# Reading the interface of a minibinder for a bacterial mRNA interferase

Target, a bacterial mRNA interferase: MMEAPQLLRGGVYLANLNPSKGNEPGKVRPVLVLQNNWLNELPHPTVIVLPLSTSLIDHAEPLRFRLQSRDRLHKASDVLCDQIRALDICRITSDCLTLLTPNEMQRIEHNIKQVLGFLN

Starting binder, 68 residues: GEYDLSNFKGYDRESVEYAVPYFIDLMRERGISDEDIQKYLQLFAENFRELPENNETADEFLERIENA

Predicted starting complex, target first:
Amino acid sequence: MMEAPQLLRGGVYLANLNPSKGNEPGKVRPVLVLQNNWLNELPHPTVIVLPLSTSLIDHAEPLRFRLQSRDRLHKASDVLCDQIRALDICRITSDCLTLLTPNEMQRIEHNIKQVLGFLN
Amino acid sequence: GEYDLSNFKGYDRESVEYAVPYFIDLMRERGISDEDIQKYLQLFAENFRELPENNETADEFLERIENA
């Protein structure tokens, strides 16, 4: 029996992000789940996420938030706060790699608000 | 410990950096030795040209490699 992973707000998961055409396999990237857990507890077909990248850019806040390697996230990564997107939930291909702390989530939320123009 | 990933050169770099260690973690959790993990990764990279990124469990990955 195949079980879908349980998604948690603040959890990081591997996802297939296939932006290109042709025979190449899709790009696998970690994504940070942003949506509220009451959606994650329903059979909702999509999930709102931010992708991560190992192509690090220092001093790029609010566009990027740096996570160090930890748990199953084996490479230091930037959370791309300016690339919010919705994914079909079937694109999530792993269990949770790591869970962000409430303080980390608050900083990312602040970055998102700045990027989206919700703060002055 | 360390694994030779040189056979993954034609793959998307970030995909290798994120996905291969995750599958190594899963194989270690199943009790597979480091020596066997290296053999499985080498066989996968040489024979399939695709990373195990399509919602494939560790058991499914190993079965596919063992049946190749």
């Amino acid at each position: 029996m195949m079980e879908a992973p349980q998604l948690l707000r603040g959890g990081v998961y591997l996802a297939n992000l296939n932006p290109s055409k042709g025979n190449e396999p899709g790009k696998v990237r970690p994504v940070l789940v942003l949506q509220n857990n009451w959606l994650n507890e329903l059979p909702h077909p999509t999930v709102i996420v931010l992708p991560l990248s190992t192509s690090l850019i220092d001093h790029a806040e609010p566009l990027r938030f740096r996570l160090q390697s930890r748990d199953r996230l084996h490479k230091a990564s930037d959370v791309l706060c300016d690339q919010i997107r919705a994914l079909d939930i079937c694109r999530i291909t792993s269990d949770c790699l790591t869970l962000l702390t409430p303080n980390e989530m608050q900083r990312i939320e602040h970055n998102i608000k700045q990027v989206l123009g919700f703060l002055n | 410990g360390e694994y030779d990933l040189s056979n993954f050169k034609g793959y998307d770099r970030e995909s290798v950096e994120y996905a291969v260690p995750y599958f190594i973690d899963l194989m270690r959790e199943r009790g597979i030795s480091d020596e066997d993990i290296q053999k499985y990764l080498q066989l996968f990279a040489e024979n399939f040209r695709e990373l195990p990124e399509n919602n494939e469990t560790a058991d499914e990955f190993l079965e596919r490699i063992e049946n190749a």

The binder's first helix lies across strands and loops of the target. The site includes a polar cluster (target Arg29, Ser53, Thr54 and Ser55), nonpolar side chains (Leu14, Val28, Pro30 and Leu97), and the loop from Arg72 to Lys75.

All structures and binding effects here are computed estimates, plausible but unmeasured. Each mutant is made from, and compared with, the best design so far, called the incumbent. Swaps are always in the binder.

## 1. Tyr18 to Met

What does swapping tyrosine 18 to methionine, in the first helix, do?

Result: Predicted affinity decreases. Tyr18 rests against target Arg29, Pro30, Thr54 and Leu73, and hydrogen bonds to Ser77 and the Thr54 backbone. The mutant cannot be placed reliably, perhaps because methionine supplies neither ring nor hydroxyl. The starting design remains the incumbent.

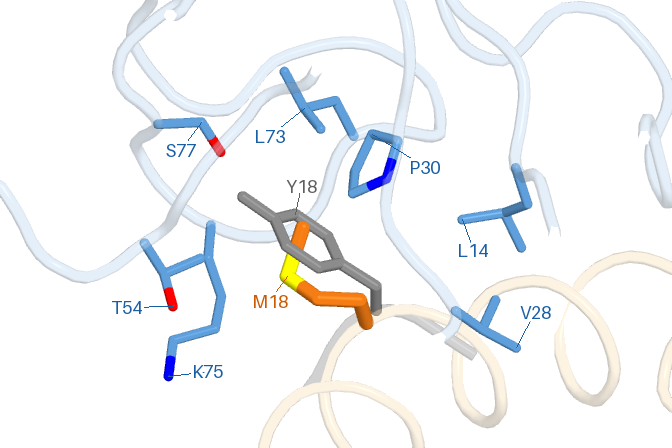
Tyrosine 18 (old side chain, gray) to methionine (new, orange), with target residues including Pro30, Thr54 and Ser77 in blue. These views use one predicted model apiece and draw its polar contacts as dashes; the description keeps to bonds found in a majority of the models.

## 2. Tyr18 to Trp

How does tyrosine 18 to tryptophan fare?

Result: The swap is predicted to weaken binding, and the binder's position becomes uncertain. Tryptophan is aromatic but bulkier and lacks the hydroxyl that reaches target Thr54 and Ser77, suggesting that a ring alone is not enough.

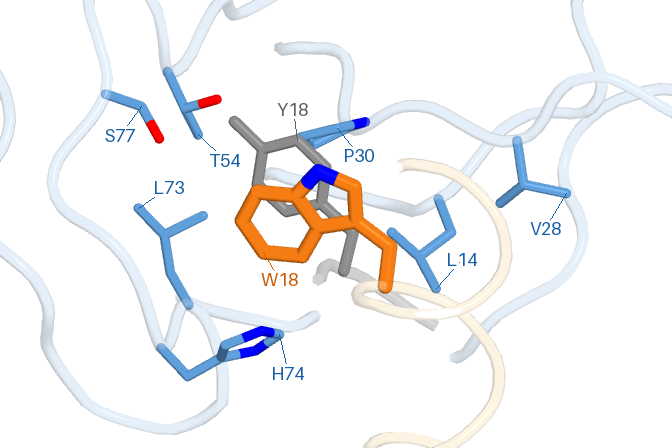
Tyrosine 18 to tryptophan, near target Pro30, Thr54, Leu73 and Ser77.

## 3. Ser15 to Leu

What follows from serine 15 to leucine, one helical turn earlier?

Result: The modelled interaction gets weaker. Ser15 sits against target Val28, hydrogen bonding to its backbone and to Arg29. No dependable complex emerges with leucine, whose side chain cannot make those bonds and may crowd the strand.

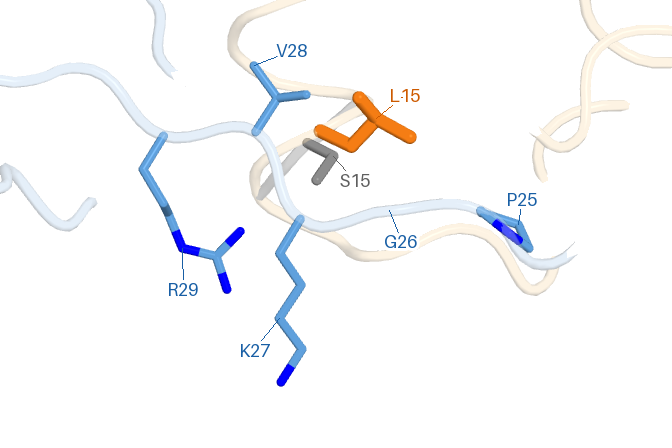
Serine 15 to leucine, beside target Lys27, Val28 and Arg29.

## 4. Glu14 to Val, Tyr18 to Leu

What if glutamate 14 to valine accompanies tyrosine 18 to leucine in the first helix?

Result: The pair is computed to be unfavorable. Glu14 forms a salt bridge with target Arg29 and hydrogen bonds to Ser53, Thr54 and Ser55. Both swaps remove polar groups that engage the target, and the mutant has no clear placement. Their separate costs are unknown.

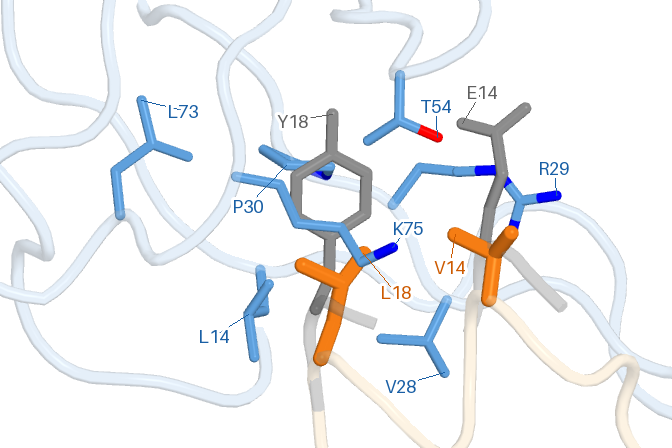
Glutamate 14 to valine and tyrosine 18 to leucine, with target Arg29, Pro30, Thr54 and Leu73.

## 5. Tyr22 to Leu

Farther along the helix, what is the effect of tyrosine 22 to leucine?

Result: It is predicted to diminish binding. Tyr22 lies against target Leu14, Arg72, Ser94 and Leu97 and hydrogen bonds to the Asp95 backbone. Leucine's contacts are unresolved; it could suit the nonpolar neighbors but has no hydroxyl to reach that backbone.

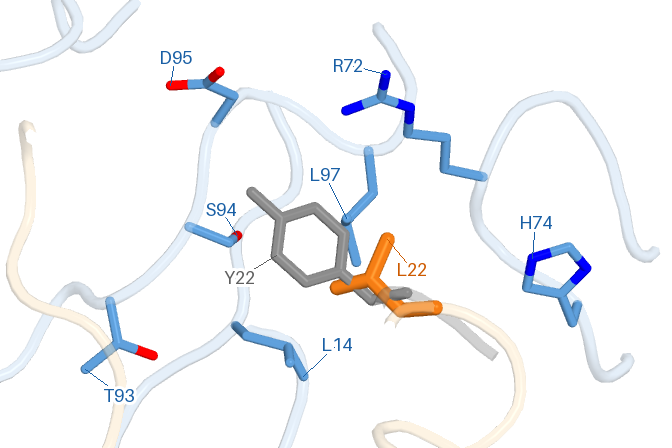
Tyrosine 22 to leucine, among target Leu14, Arg72, Asp95 and Leu97.

## 6. Arg13 to Gln, Glu14 to Ala

How do arginine 13 to glutamine and glutamate 14 to alanine act together?

Result: Predicted affinity falls, with no trustworthy bound arrangement. Early in the helix, Arg13 only grazes target Thr54 and Ser55, whereas Glu14 is extensively bonded. Losing the carboxylate is the likelier cause, though neither swap is tested alone.

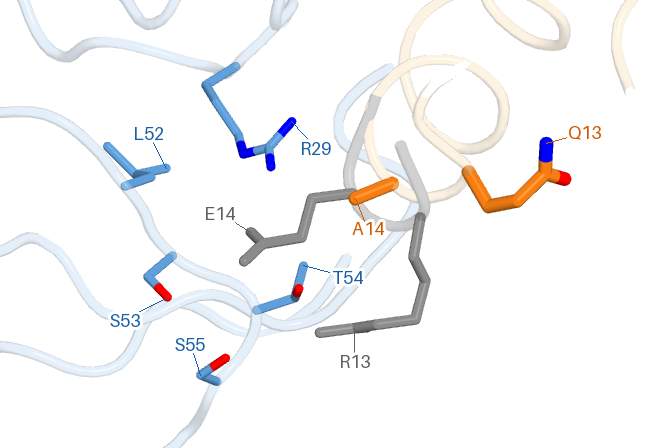
Arginine 13 to glutamine and glutamate 14 to alanine, near target Arg29, Thr54 and Ser55.

## 7. Glu14 to His

What happens on changing glutamate 14 to histidine?

Result: The swap is computed to be unfavorable and leaves the complex ill defined. Histidine can hydrogen bond, but without a negative charge it presumably cannot replace the salt bridge to target Arg29.

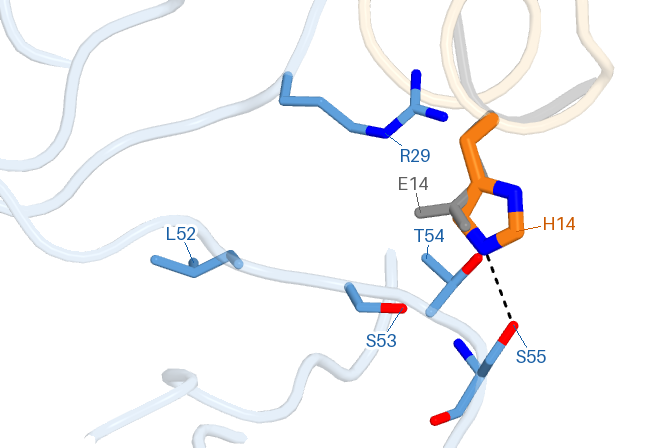
Glutamate 14 to histidine, with target Arg29, Ser53, Thr54 and Ser55.

## 8. Ser15 to Met

How does serine 15 to methionine compare with the incumbent?

Result: The modelled interaction weakens, and the mutant finds no convincing position. Methionine is flexible, but that apparently does not offset losing the hydroxyl's bonds to target Val28 and Arg29.

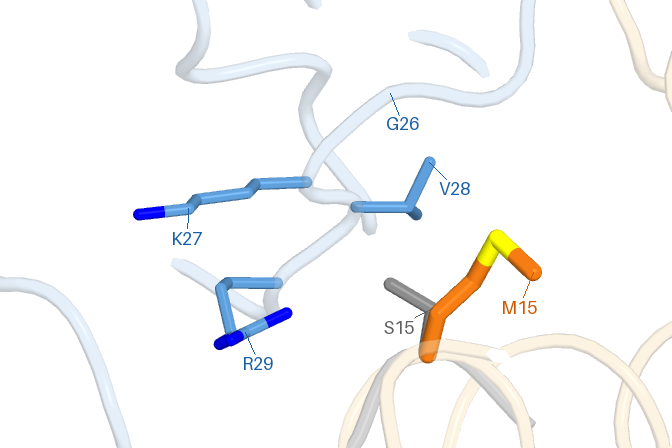
Serine 15 to methionine, beside target Gly26 through Arg29.

## 9. Asp12 to Met, Tyr22 to Phe

What comes of pairing aspartate 12 to methionine with tyrosine 22 to phenylalanine?

Result: Together they are predicted to weaken binding. Asp12, in the loop before the first helix, forms a salt bridge with target Arg29. Methionine removes that charge, while phenylalanine lacks the hydroxyl that reaches target Asp95. The new contacts are uncertain, and either loss could matter.

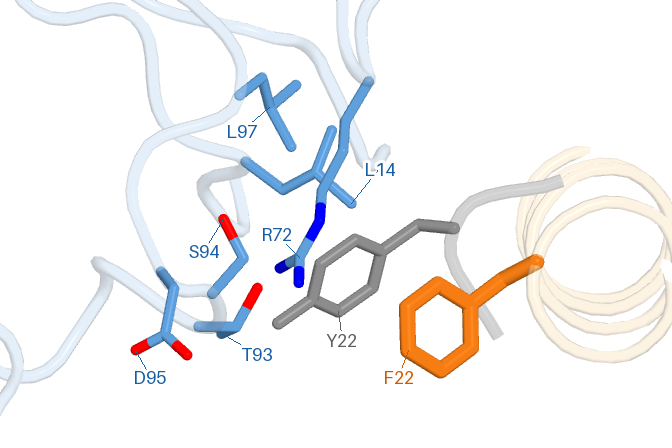
Tyrosine 22 to phenylalanine, overlaid on the earlier design's pose, near target Leu14, Asp95 and Leu97.

## 10. Ser15 to Thr

What does serine 15 to threonine do?

Result: Predicted affinity is about unchanged, and the incumbent stays. Threonine keeps the contact with target Val28 and the hydrogen bonds to its backbone and to Arg29, probably because it too is small and carries a hydroxyl. Nearby, binder Glu14 loses a hydrogen bond to target Thr54.

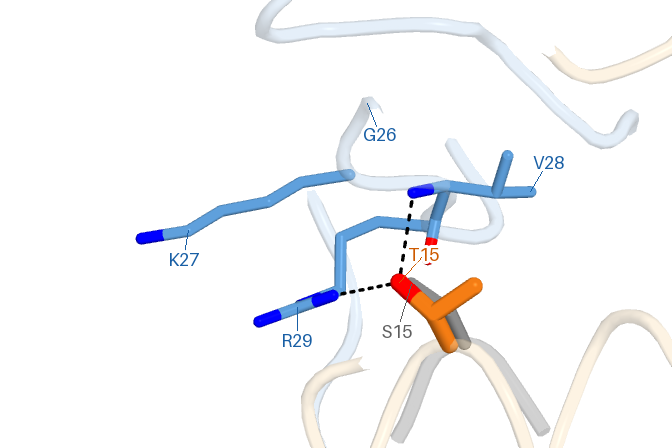
Serine 15 to threonine, alongside target Val28 and Arg29.

## 11. Pro21 to Gln

Within the first helix, how does proline 21 to glutamine fare?

Result: This swap is predicted to diminish binding. Pro21 leans on target His74, and the mutant cannot be positioned with confidence. Glutamine usually suits helices better, so proline's compact ring or its effect on helix shape may matter here.

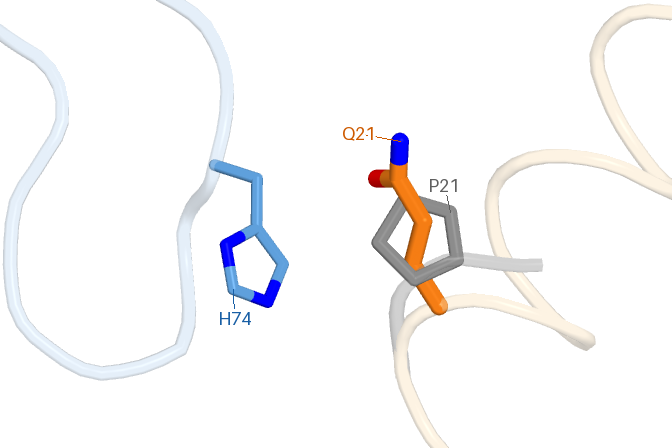
Proline 21 to glutamine, next to target His74.

## 12. Tyr22 to Lys, Asn54 to Ile

What about tyrosine 22 to lysine, combined with asparagine 54 to isoleucine in a loop?

Result: Predicted affinity drops, and the bound geometry is unclear. Lysine gives up the ring and would bring positive charge near target Arg72, while binder Asn54 only brushes target Asn16. That points toward position 22 without isolating it.

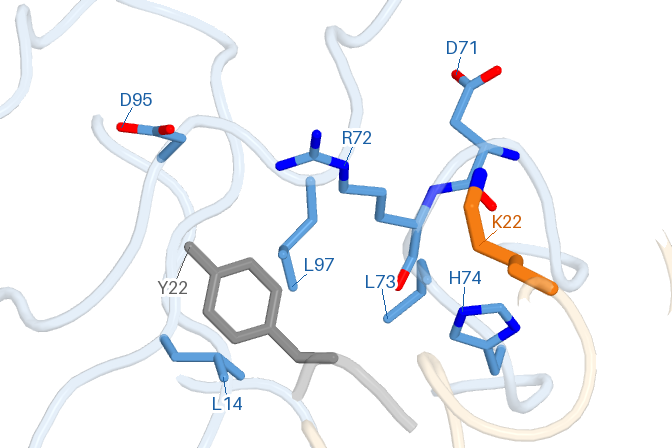
Tyrosine 22 to lysine, overlaid on the earlier design's pose, near target Leu14, Arg72 and Asp95.

## 13. Ser15 to Ala

What is the effect of serine 15 to alanine?

Result: The modelled interaction gets weaker, with no reliable placement. Alanine is too small for crowding to be a likely cause, which suggests that the hydroxyl's bonds to target Val28 and Arg29 matter in themselves.

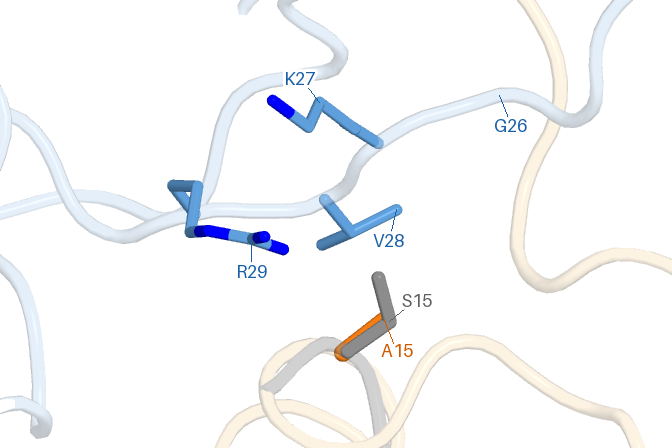
Serine 15 to alanine, near target Val28 and Arg29.

## 14. Ser15 to Phe

How does the design respond to serine 15 to phenylalanine?

Result: The change is computed to be unfavorable. The ring's contacts cannot be established, but its added nonpolar surface seems no substitute for serine's hydrogen bonds to the target strand.

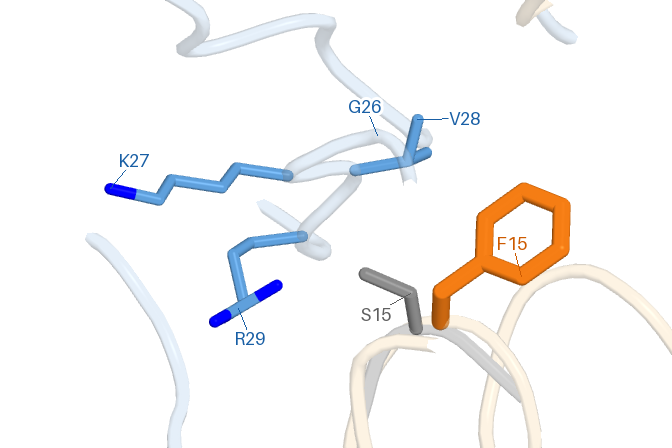
Serine 15 to phenylalanine, with target Gly26 through Arg29.

## 15. Glu14 to Gly

What follows from glutamate 14 to glycine?

Result: Predicted affinity decreases, and the binder has no well-defined position. Glycine removes the side chain that links target Arg29 with Ser53, Thr54 and Ser55, and may also loosen the helix.

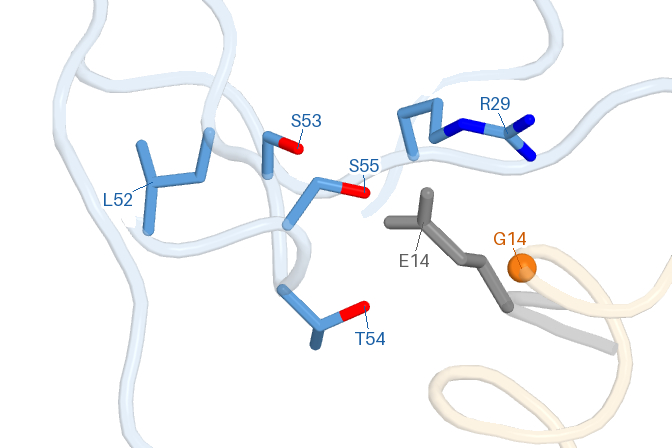
Glutamate 14 to glycine, near target Arg29, Ser53, Thr54 and Ser55.

## 16. Leu51 to Phe

In the second helix, what does leucine 51 to phenylalanine do?

Result: It is predicted to strengthen binding greatly, and this mutant becomes the incumbent. Leu51 has no persistent target contact, whereas Phe51 hydrogen bonds through its own backbone to target Asn16. Binder Asp59 also comes near target Asp95, a potentially repulsive pairing. These contacts do not fully explain so large a gain; the ring may shift how this part of the binder sits.

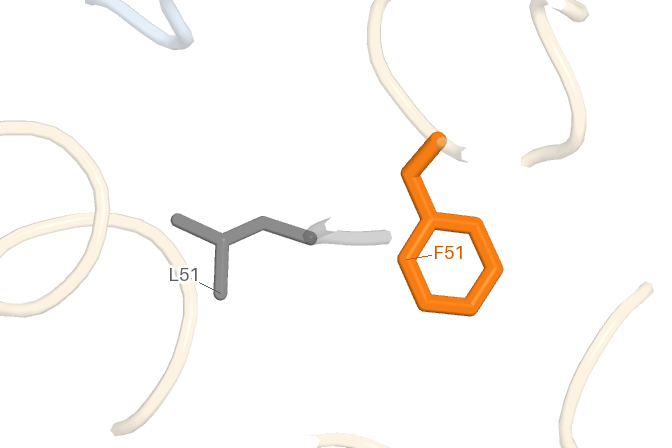
Leucine 51 to phenylalanine, with the old binder overlaid on the new pose and no target residue close enough to draw.

## 17. Pro52 to Leu, Ala68 to Gln

What comes of proline 52 to leucine, in the second helix, together with alanine 68 to glutamine at the C-terminus?

Result: Predicted affinity increases sharply over the Phe51 incumbent, and both swaps are kept. Pro52 touches target Asn16 and Gly26, and its backbone hydrogen bonds to Asn16. Leu52 keeps that bond, adds a backbone bond to target Asn18, and nestles against Gly26 and Lys27. Meanwhile, binder Ser15 loses its packing against target Val28 but retains its hydrogen bonds.

Unlike proline, leucine has a backbone NH and a projecting side chain, which may help it fit these target loops. Position 68 makes no lasting target contact before or after, so Leu52 is the likelier contributor, although it is not tested alone.

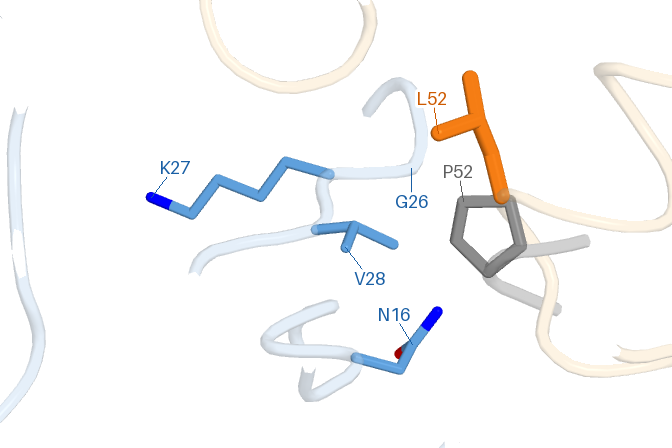
Proline 52 to leucine, with target Asn16, Gly26, Lys27 and Val28.

## What this target wants from a binder

The best design carries Phe51, Leu52 and Gln68, and is predicted to bind far more strongly than the start: GEYDLSNFKGYDRESVEYAVPYFIDLMRERGISDEDIQKYLQLFAENFREFLENNETADEFLERIENQ

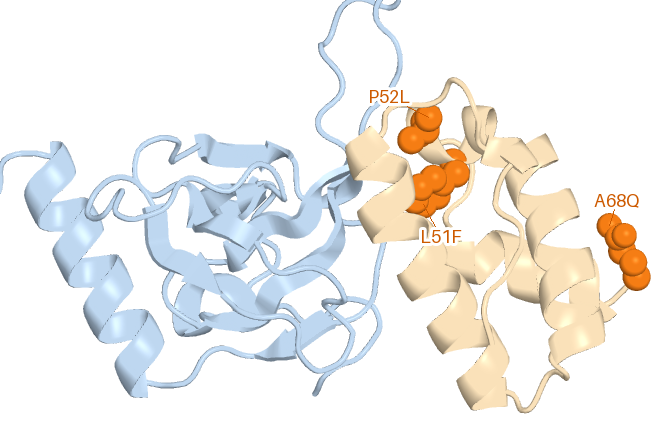
The final complex, with the target pale blue, the binder pale orange, and side chains that differ from the start as orange spheres.

The predictions favor keeping the first helix's binding face. Position 14 wants glutamate for target Arg29 and Ser53 through Ser55. Position 15 wants a small hydroxyl side chain, serine or threonine, for target Val28 and Arg29. Tyrosines at 18 and 22 combine ring packing with hydrogen bonds to the target backbone, and proline is preferred to glutamine at 21. Binder Asp12, Glu17, Asp25 and Glu29 add polar contacts whose individual worth is untested.

The predicted gains accompany changes in the second helix, where a large nonpolar pair is favored. In the final complex, binder Phe51 rests on target Val28, while Leu52 meets target Gly26 and Lys27 and offers its backbone to Asn16 and Asn18. In the following loop, binder Asn54 reaches target Asn16 and Cys90, and binder Thr57 touches target Thr93.

The predictions argue against removing the charge at 14, placing a nonpolar side chain, small or large, at 15, or trading either tyrosine for a residue that offers only part of its chemistry.